Mutations in a minibinder designed against MobC

A lone phenylalanine was the only aromatic residue in the site studied here, a mostly helical surface of aliphatic, polar and charged side chains. The target was molybdopterin-guanine dinucleotide biosynthesis protein MobC from Enterobacterales, possibly a single domain of it, and the binder was an 86-residue minibinder.

Target sequence: MAAKQNKDIVVSFRLMRDEFSPFEQQIKESQLSRSAFFRKLALSKGDSINIEVKDTSKLLYLFNKSSNNINQLALKINSAHKKGIISERKYTLLLNALINIESLMKKAVEDAD

Starting binder: DEDEEEIEELVRRLFKLVLILIKLAVRFIKIRRRLGGGDPKKFSRFRKQARRTLKDVLEARREDDDDDDEEVVEIIEEILDELEDD

Modelled complex:
């Protein structure tokens, strides 16, 4: 069975020290690695880990870091389509999803101007 | 040969990663609302766009890979709960 065949989905982003500090304490208490902690946060059922965010500018910083990872994912999807590994329909749906995710992140940090 | 197989594995993981990114975006907008930001109409449009994005990802996944990865199912259910809960 290939249940453990590959868990390595890499998501990377950068945080300022004051943005990371609240997570560092929770990570230390949980005895998880940083990767395991953020994986658990992203995969949690919503109640396991709380995020403390102090202001909107820190949210914008986190979203900008995620946007760079989205661009890298789009390049990999393009490569897979160019090689014929994924269908035209799956390619279109995945690219549209990445574009929409970036739009959602930008709207999430957009203030009520 | 092995490069092609690595790319196929990456494609299979892309659905999970895309779902994780959707969940991250939804959680951040909910945190922002808790901080007192945001226009209710903009939040409603955000939610509709997130639902459409999720539906597109699920459709893309179903075409090719109808497996019952427990982690993927949990991510999907949590996104749906987050979208209903406002």

All structures and changes in binding were computed, not measured. A script chose the mutations, all in the binder, and each variant was built from and compared with the best design so far, called the current lead. The starting binder held that role first, although it could not be placed reliably on the target.

1. V11S+R32K had no appreciable effect on predicted binding. Both positions lay in binder helix 1, where one mutation made a hydrophobic side chain polar and the other kept a positive charge. Neither design had a dependable binding mode, so no contacts could be compared, and the starting binder was retained.

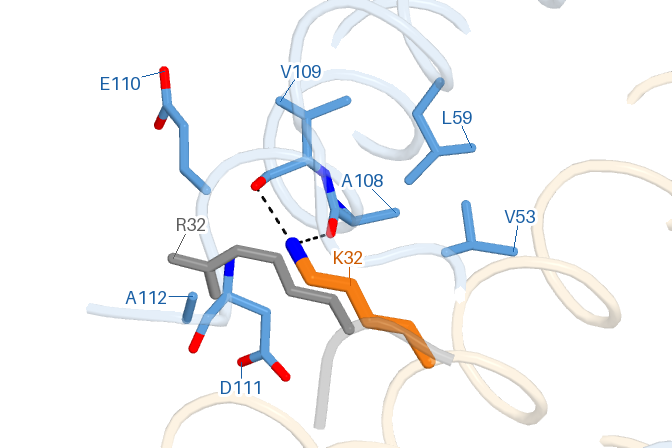
R32K near target A108, V109 and D111, with the old side chain in gray, the new one in orange and target residues in blue. Dashes in these pictures mark polar contacts in a single prediction; the text goes by what most predictions agree on, which may be fewer bonds.

2. L17E+F28L greatly strengthened the modelled interface. The binder now took up a defined position. In helix 1, E17 lay against target L73 and formed a salt bridge with target K76, while L28 settled against target L59, L62 and M105. Glutamate plausibly suited a spot where a hydrophobic side chain adjoined a lysine, and leucine suited a nonpolar patch, but their contributions could not be separated. This variant became the current lead.

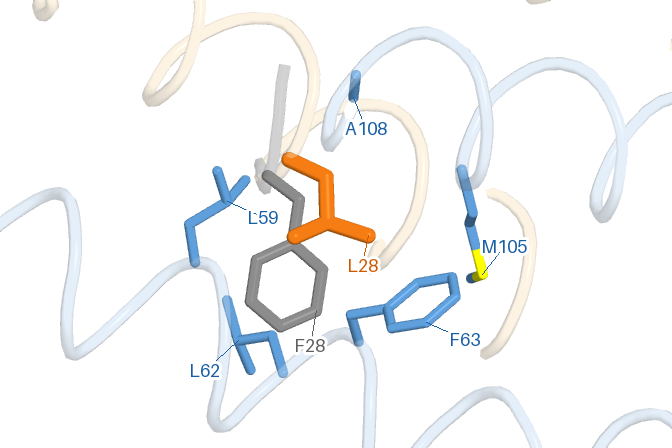
F28L with target L59, L62, F63 and M105, the old binder overlaid on the new pose.

3. E17G+L28D+D64N gave a much worse predicted binder. No reliable pose remained. Glycine removed the side chain that had paired with target K76, aspartate put a charge where binder L28 had met a hydrophobic patch, and asparagine neutralized the helix 2 partner of target K90. Any of these could have contributed, and the variant was discarded.

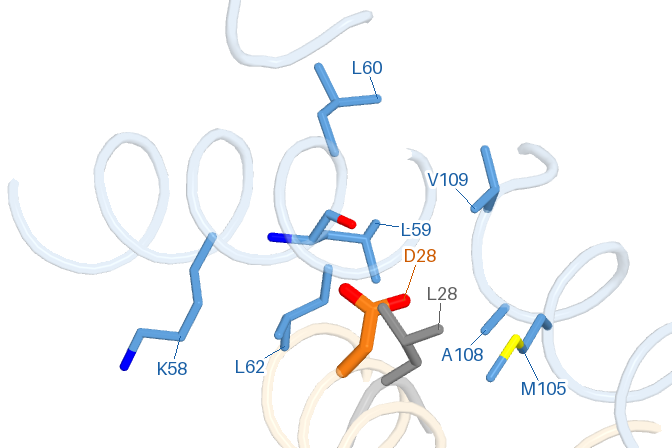
L28D overlaid on the earlier pose, near target L59, L62 and M105.

4. E17V+G36N+E59Q was predicted to be strongly unfavorable. Binder V17 still met target L73 but could not pair with target K76. In helix 2, Q59 only grazed target R89 and L93, where the glutamate had formed a salt bridge to the arginine. The binder's loop residue N36 gained a marginal contact with target T56, and the pose shifted. The loss of charge pairing on both helices was a plausible cause, and the current lead stood.

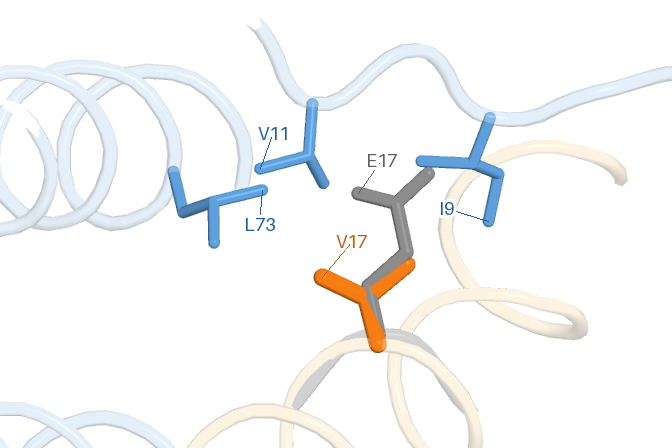
E17V with target L73, the old binder overlaid on the new pose.

5. I29V weakened the modelled interface. The isoleucine, in binder helix 1, had rested against target L104, whereas valine only brushed target L104 and A108. Since this was the sole mutation, the result suggested that the extra carbon of isoleucine was needed to reach the leucine properly. Isoleucine was kept.

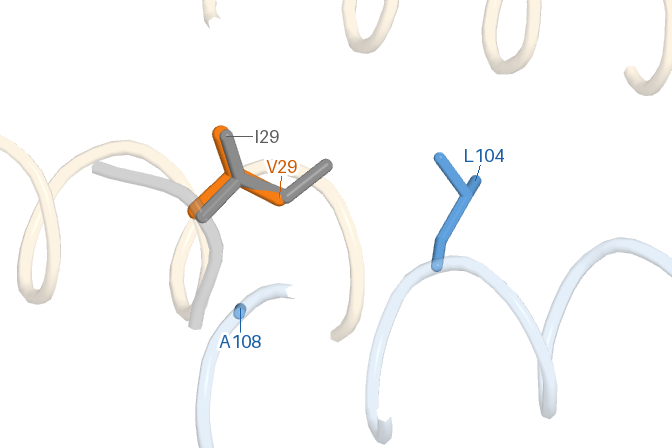
I29V with target L104 and A108.

6. L28M gave a better predicted binder. Methionine kept the leucine's contacts with target L59, L62 and M105 and also reached target F63 and A108. Its longer, unbranched side chain probably fitted this hydrophobic patch more fully. Elsewhere, binder L24 met target L62 and binder Q49 gained a hydrogen bond to target S103, while binder F46 lost contact with target L104. This variant became the current lead.

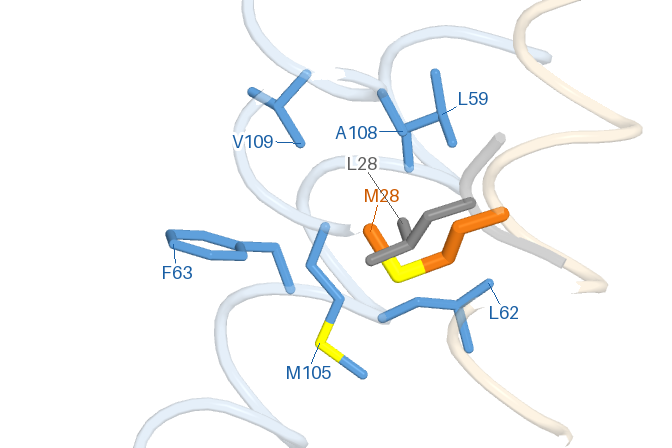
L28M among target L59, L62, F63, M105 and A108.

7. E17I+L21T+M28L was strongly unfavorable in the prediction. The pose shifted, and binder I17 held no stable contact, having lost target L73 and K76. The smaller, polar T21 in helix 1 kept target I101 but exchanged target I70 for M105, and binder L28 retained only target L59. Leucine at 28 had worked in variant 2, so the reversion alone seemed unlikely to explain so large a loss. The variant was dropped.

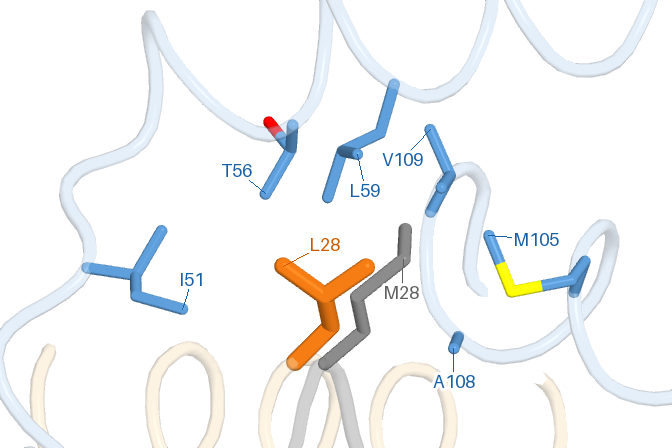
M28L near target L59, M105 and A108, the old binder overlaid on the new pose.

8. I31V+R34N severely weakened the modelled interface. The binder could no longer be placed with confidence. In the current lead, these helix 1 residues had covered adjoining parts of the target: I31 lay against target K58 and L59, and R34 formed a salt bridge with target D55. The variant shortened one and removed the charge of the other, leaving their shares of the loss unresolved. Neither mutation was kept.

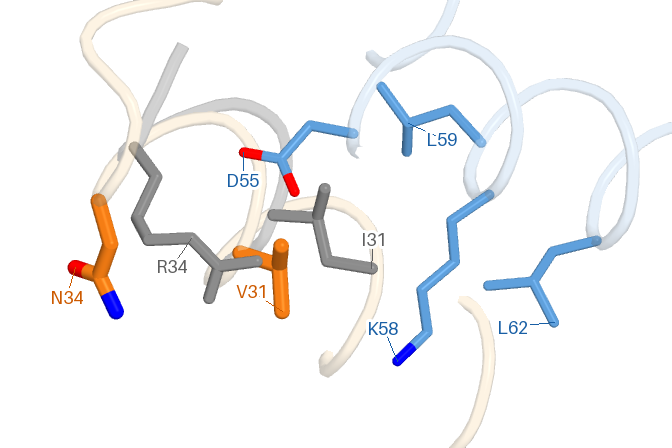
I31V+R34N overlaid on the earlier pose, near target D55, K58, L59 and L62.

9. I31T made a much worse predicted binder. Threonine lost the contacts with target K58 and L59 and formed no lasting replacement. The pose shifted, with changes as distant as binder I7, which left target I85. This single mutation suggested that position 31 needed a sizeable nonpolar side chain, consistent with the preceding valine variant. The current lead was unchanged.

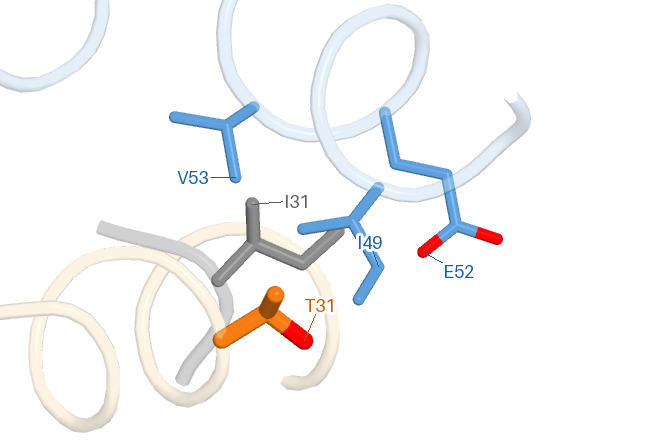
I31T with target I49, E52 and V53, the old binder overlaid on the new pose.

10. F46Y+A50K had a large, unfavorable effect on predicted binding. No trustworthy pose was found. In helix 2 of the current lead, F46 had lain against target K107, and A50 had just reached target L104. A long, charged lysine may have been hard to accommodate beside that leucine, although the added hydroxyl of tyrosine could also have mattered. Both mutations were set aside.

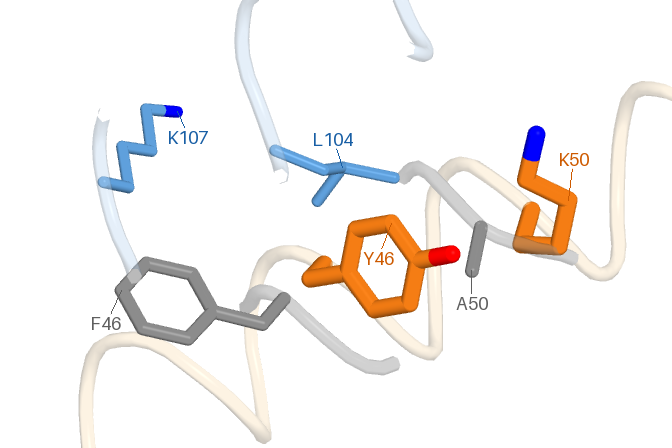
F46Y+A50K overlaid on the earlier pose, near target L104 and K107.

11. A25K+A60W greatly weakened the modelled interface. The binder adopted a different pose. A25 in helix 1 had sat against target L104 and M105, whereas K25 contacted target A108 and hydrogen-bonded to its backbone. A60 in helix 2 had met target K90 and L93, whereas W60 met target L93 and L94. The alanines probably allowed a close approach that one or both larger residues prevented, and they were retained.

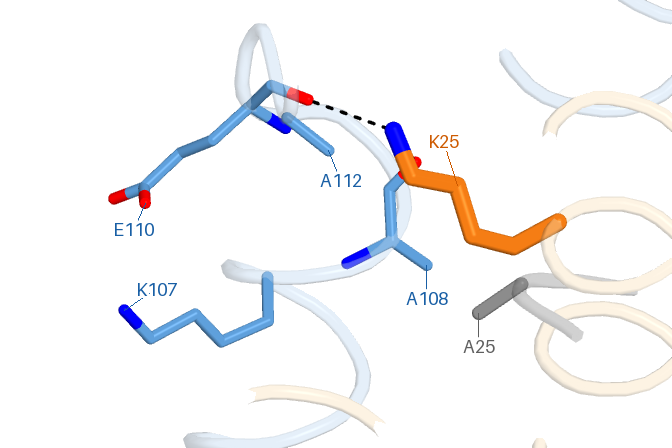
A25K near target K107, A108 and E110, the old binder overlaid on the new pose.

12. V11I+E17D+E59D yielded a far worse predicted binder. Its placement became unreliable. Both aspartates kept the negative charge but were a carbon shorter, which may have hindered pairing with target K76 and R89. Isoleucine also added bulk at binder position 11, where valine had lightly contacted target I85, I86 and K90. No single cause was isolated, and the current lead stood.

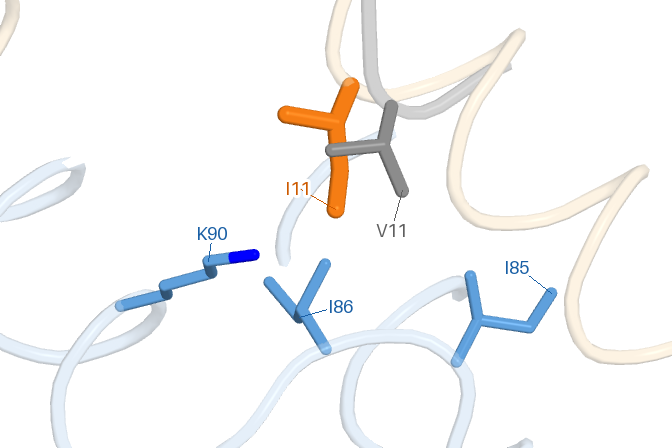
V11I overlaid on the earlier pose, near target I85, I86 and K90.

13. D39S+D56M was roughly neutral for predicted binding. Binder position 39, in a loop, had no persistent target contact as either residue. In helix 2, M56 kept the aspartate's contact with target L93 and extended to target N96. Binder T53 gained a hydrogen bond to target N100, while binder Q49 lost its bond to target S103. The added contacts brought no clear advantage, and the variant was not adopted.

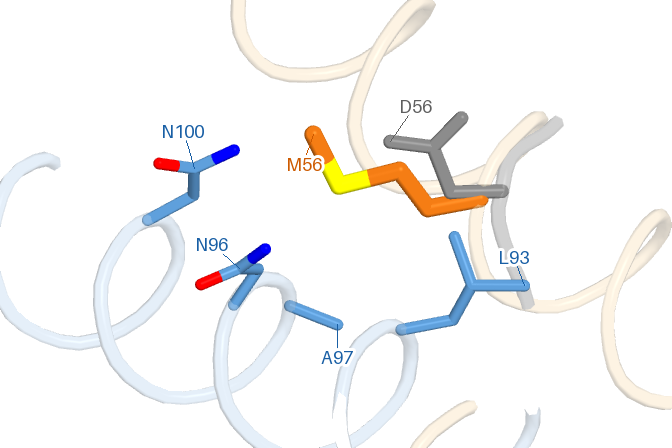
D56M with target L93, N96, A97 and N100.

14. E17V+Q49E sharply weakened the modelled interface. Binder V17 lacked the salt bridge to target K76 and only skimmed target L73. In helix 2, E49 stayed against target L104 but lost the glutamine's hydrogen bonds to target S103, K107 and the backbone of N100. The pose shifted. E17V had also appeared in variant 4, making it a likely but unproven contributor. The variant was discarded.

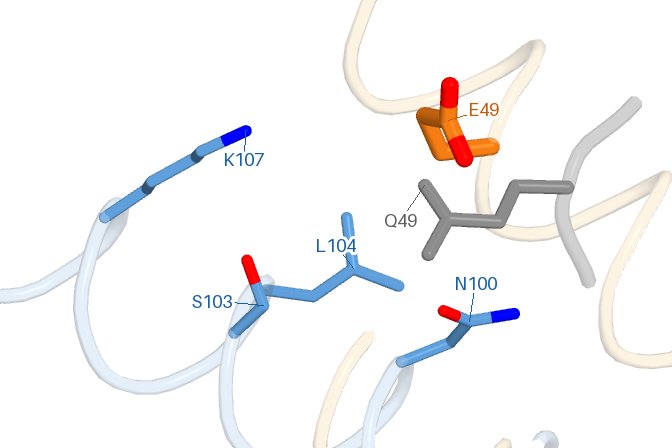
Q49E with target N100, S103, L104 and K107.

15. L35H+V57I gave a much worse binder in the prediction. No well-defined pose survived. L35, toward the end of binder helix 1, had lain against target D55, and V57 in helix 2 had made only faint contact with target A97. A polar ring or an extra carbon might have disturbed the fit, but these modest contacts did not readily explain so large a loss. Neither mutation was carried forward.

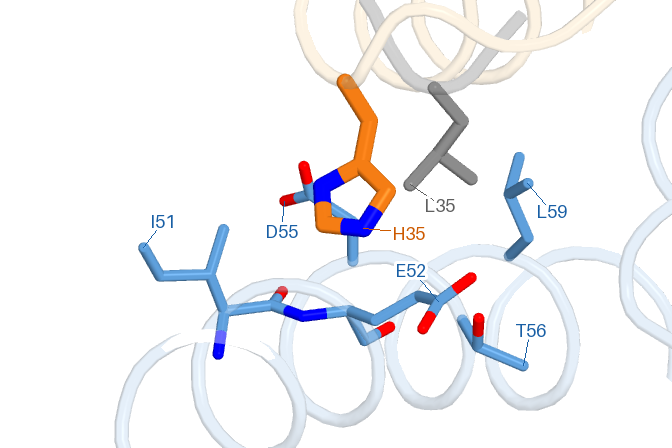
L35H overlaid on the earlier pose, near target E52, D55, T56 and L59.

16. I7N+F46N+D56M was predicted to be favorable. In helix 1, N7 kept the isoleucine's contact with target I85. In helix 2, N46 met target L104 where phenylalanine had met target K107, and M56 again spanned target L93 and N96. Binder L14 gained target I77, binder K42 reached target D113, and binder R32 hydrogen-bonded to the backbone of target V109, while binder Q49 lost its bond to target S103. D56M had brought no clear gain alongside D39S, which pointed to the asparagines or to the combination, though the contacts did not settle which. This variant became the current lead.

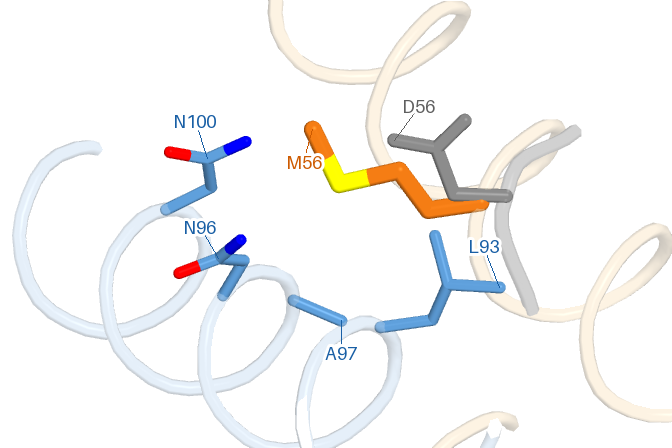
D56M beside target L93, N96, A97 and N100.

17. I22L+D39S+Q49L left the modelled interface about as strong as before. In helix 1, L22 met target I101 just as isoleucine had, and the binder's loop residue S39 stayed free of steady contact. Binder L49 gave up hydrogen bonds to target K107 and the N100 backbone but lay against target N100 and L104, so nonpolar contact may have compensated. Binder R45 also lost its salt bridge with target D113. The current lead was retained.

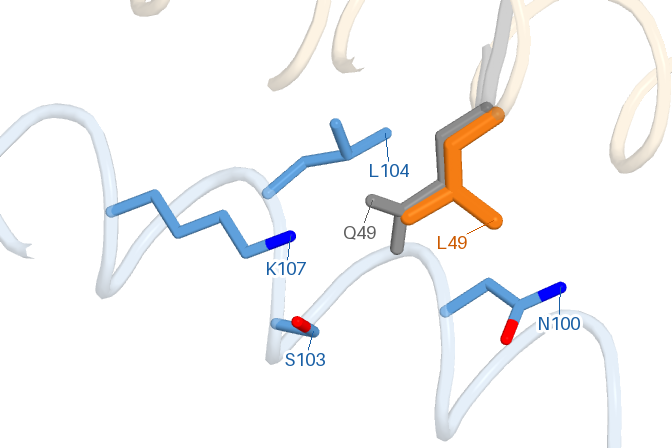
Q49L with target N100, S103, L104 and K107.

18. Q49L+E63L produced little change in predicted binding. Binder L49 again traded hydrogen bonds for contact with target N100 and L104. Further along helix 2, L63 stayed against target R89 without the glutamate's salt bridge. That bridge appeared dispensable here, perhaps because binder E59 was still available to pair with the same arginine. The variant was not adopted.

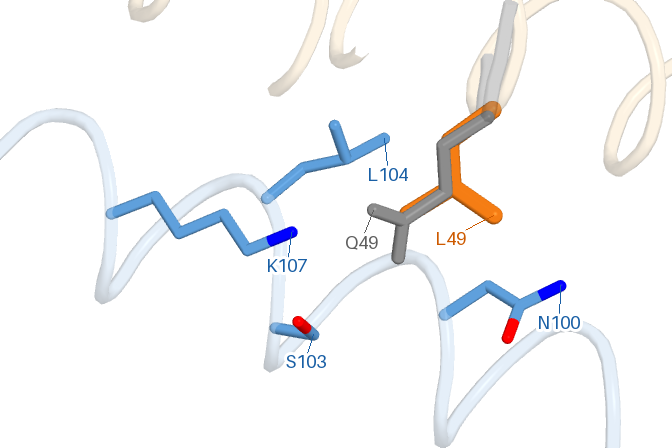
Q49L beside target N100, S103, L104 and K107.

The best design overall was variant 16, which differed from the starting binder by I7N+L17E+F28M+F46N+D56M. It was predicted to bind far better than the start, with a confidently modelled interface.

Final binder: DEDEEENEELVRRLFKEVLILIKLAVRMIKIRRRLGGGDPKKFSRNRKQARRTLKMVLEARREDDDDDDEEVVEIIEEILDELEDD

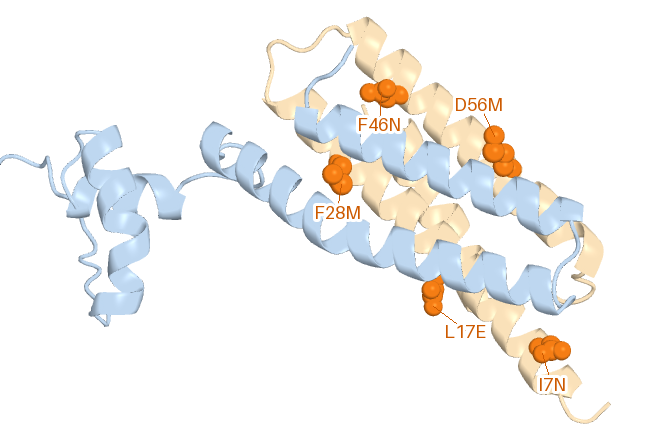
The final complex, with the target in pale blue, the binder in pale orange and side chains that differ from the start as orange spheres.

The predictions favored a binder that laid a hydrophobic face of helix 1 along the target's nonpolar residues. Single mutations gave the firmest evidence. Methionine was preferred to leucine at binder position 28, against target L59, L62, F63, M105 and A108. Isoleucine was preferred to valine at 29, against target L104, and strongly preferred to threonine at 31, against target K58 and L59. Binder L14, F15, V18, L21 and I22 continued this face across target I70, L73, I77, L94 and I101.

The favored designs also matched the surrounding charges, with binder E17 at target K76, R34 at D55, E59 at R89 and D64 at K90. Every variant that replaced E17 was predicted to bind far worse, although each carried other mutations. Small residues appeared to suit binder positions 25, 50 and 60. There was more latitude elsewhere: the best design carried asparagine at 7 and 46 and methionine at 56, and leucine at 22, 49 and 63 and serine at 39 were tolerated.

The predictions argued against shortening the side chains at binder positions 29 and 31 or making 31 polar. On the weaker evidence of combined mutations, they also disfavored a charge at 28, bulky replacements for the interface alanines, and shortening or neutralizing the glutamates at 17 and 59.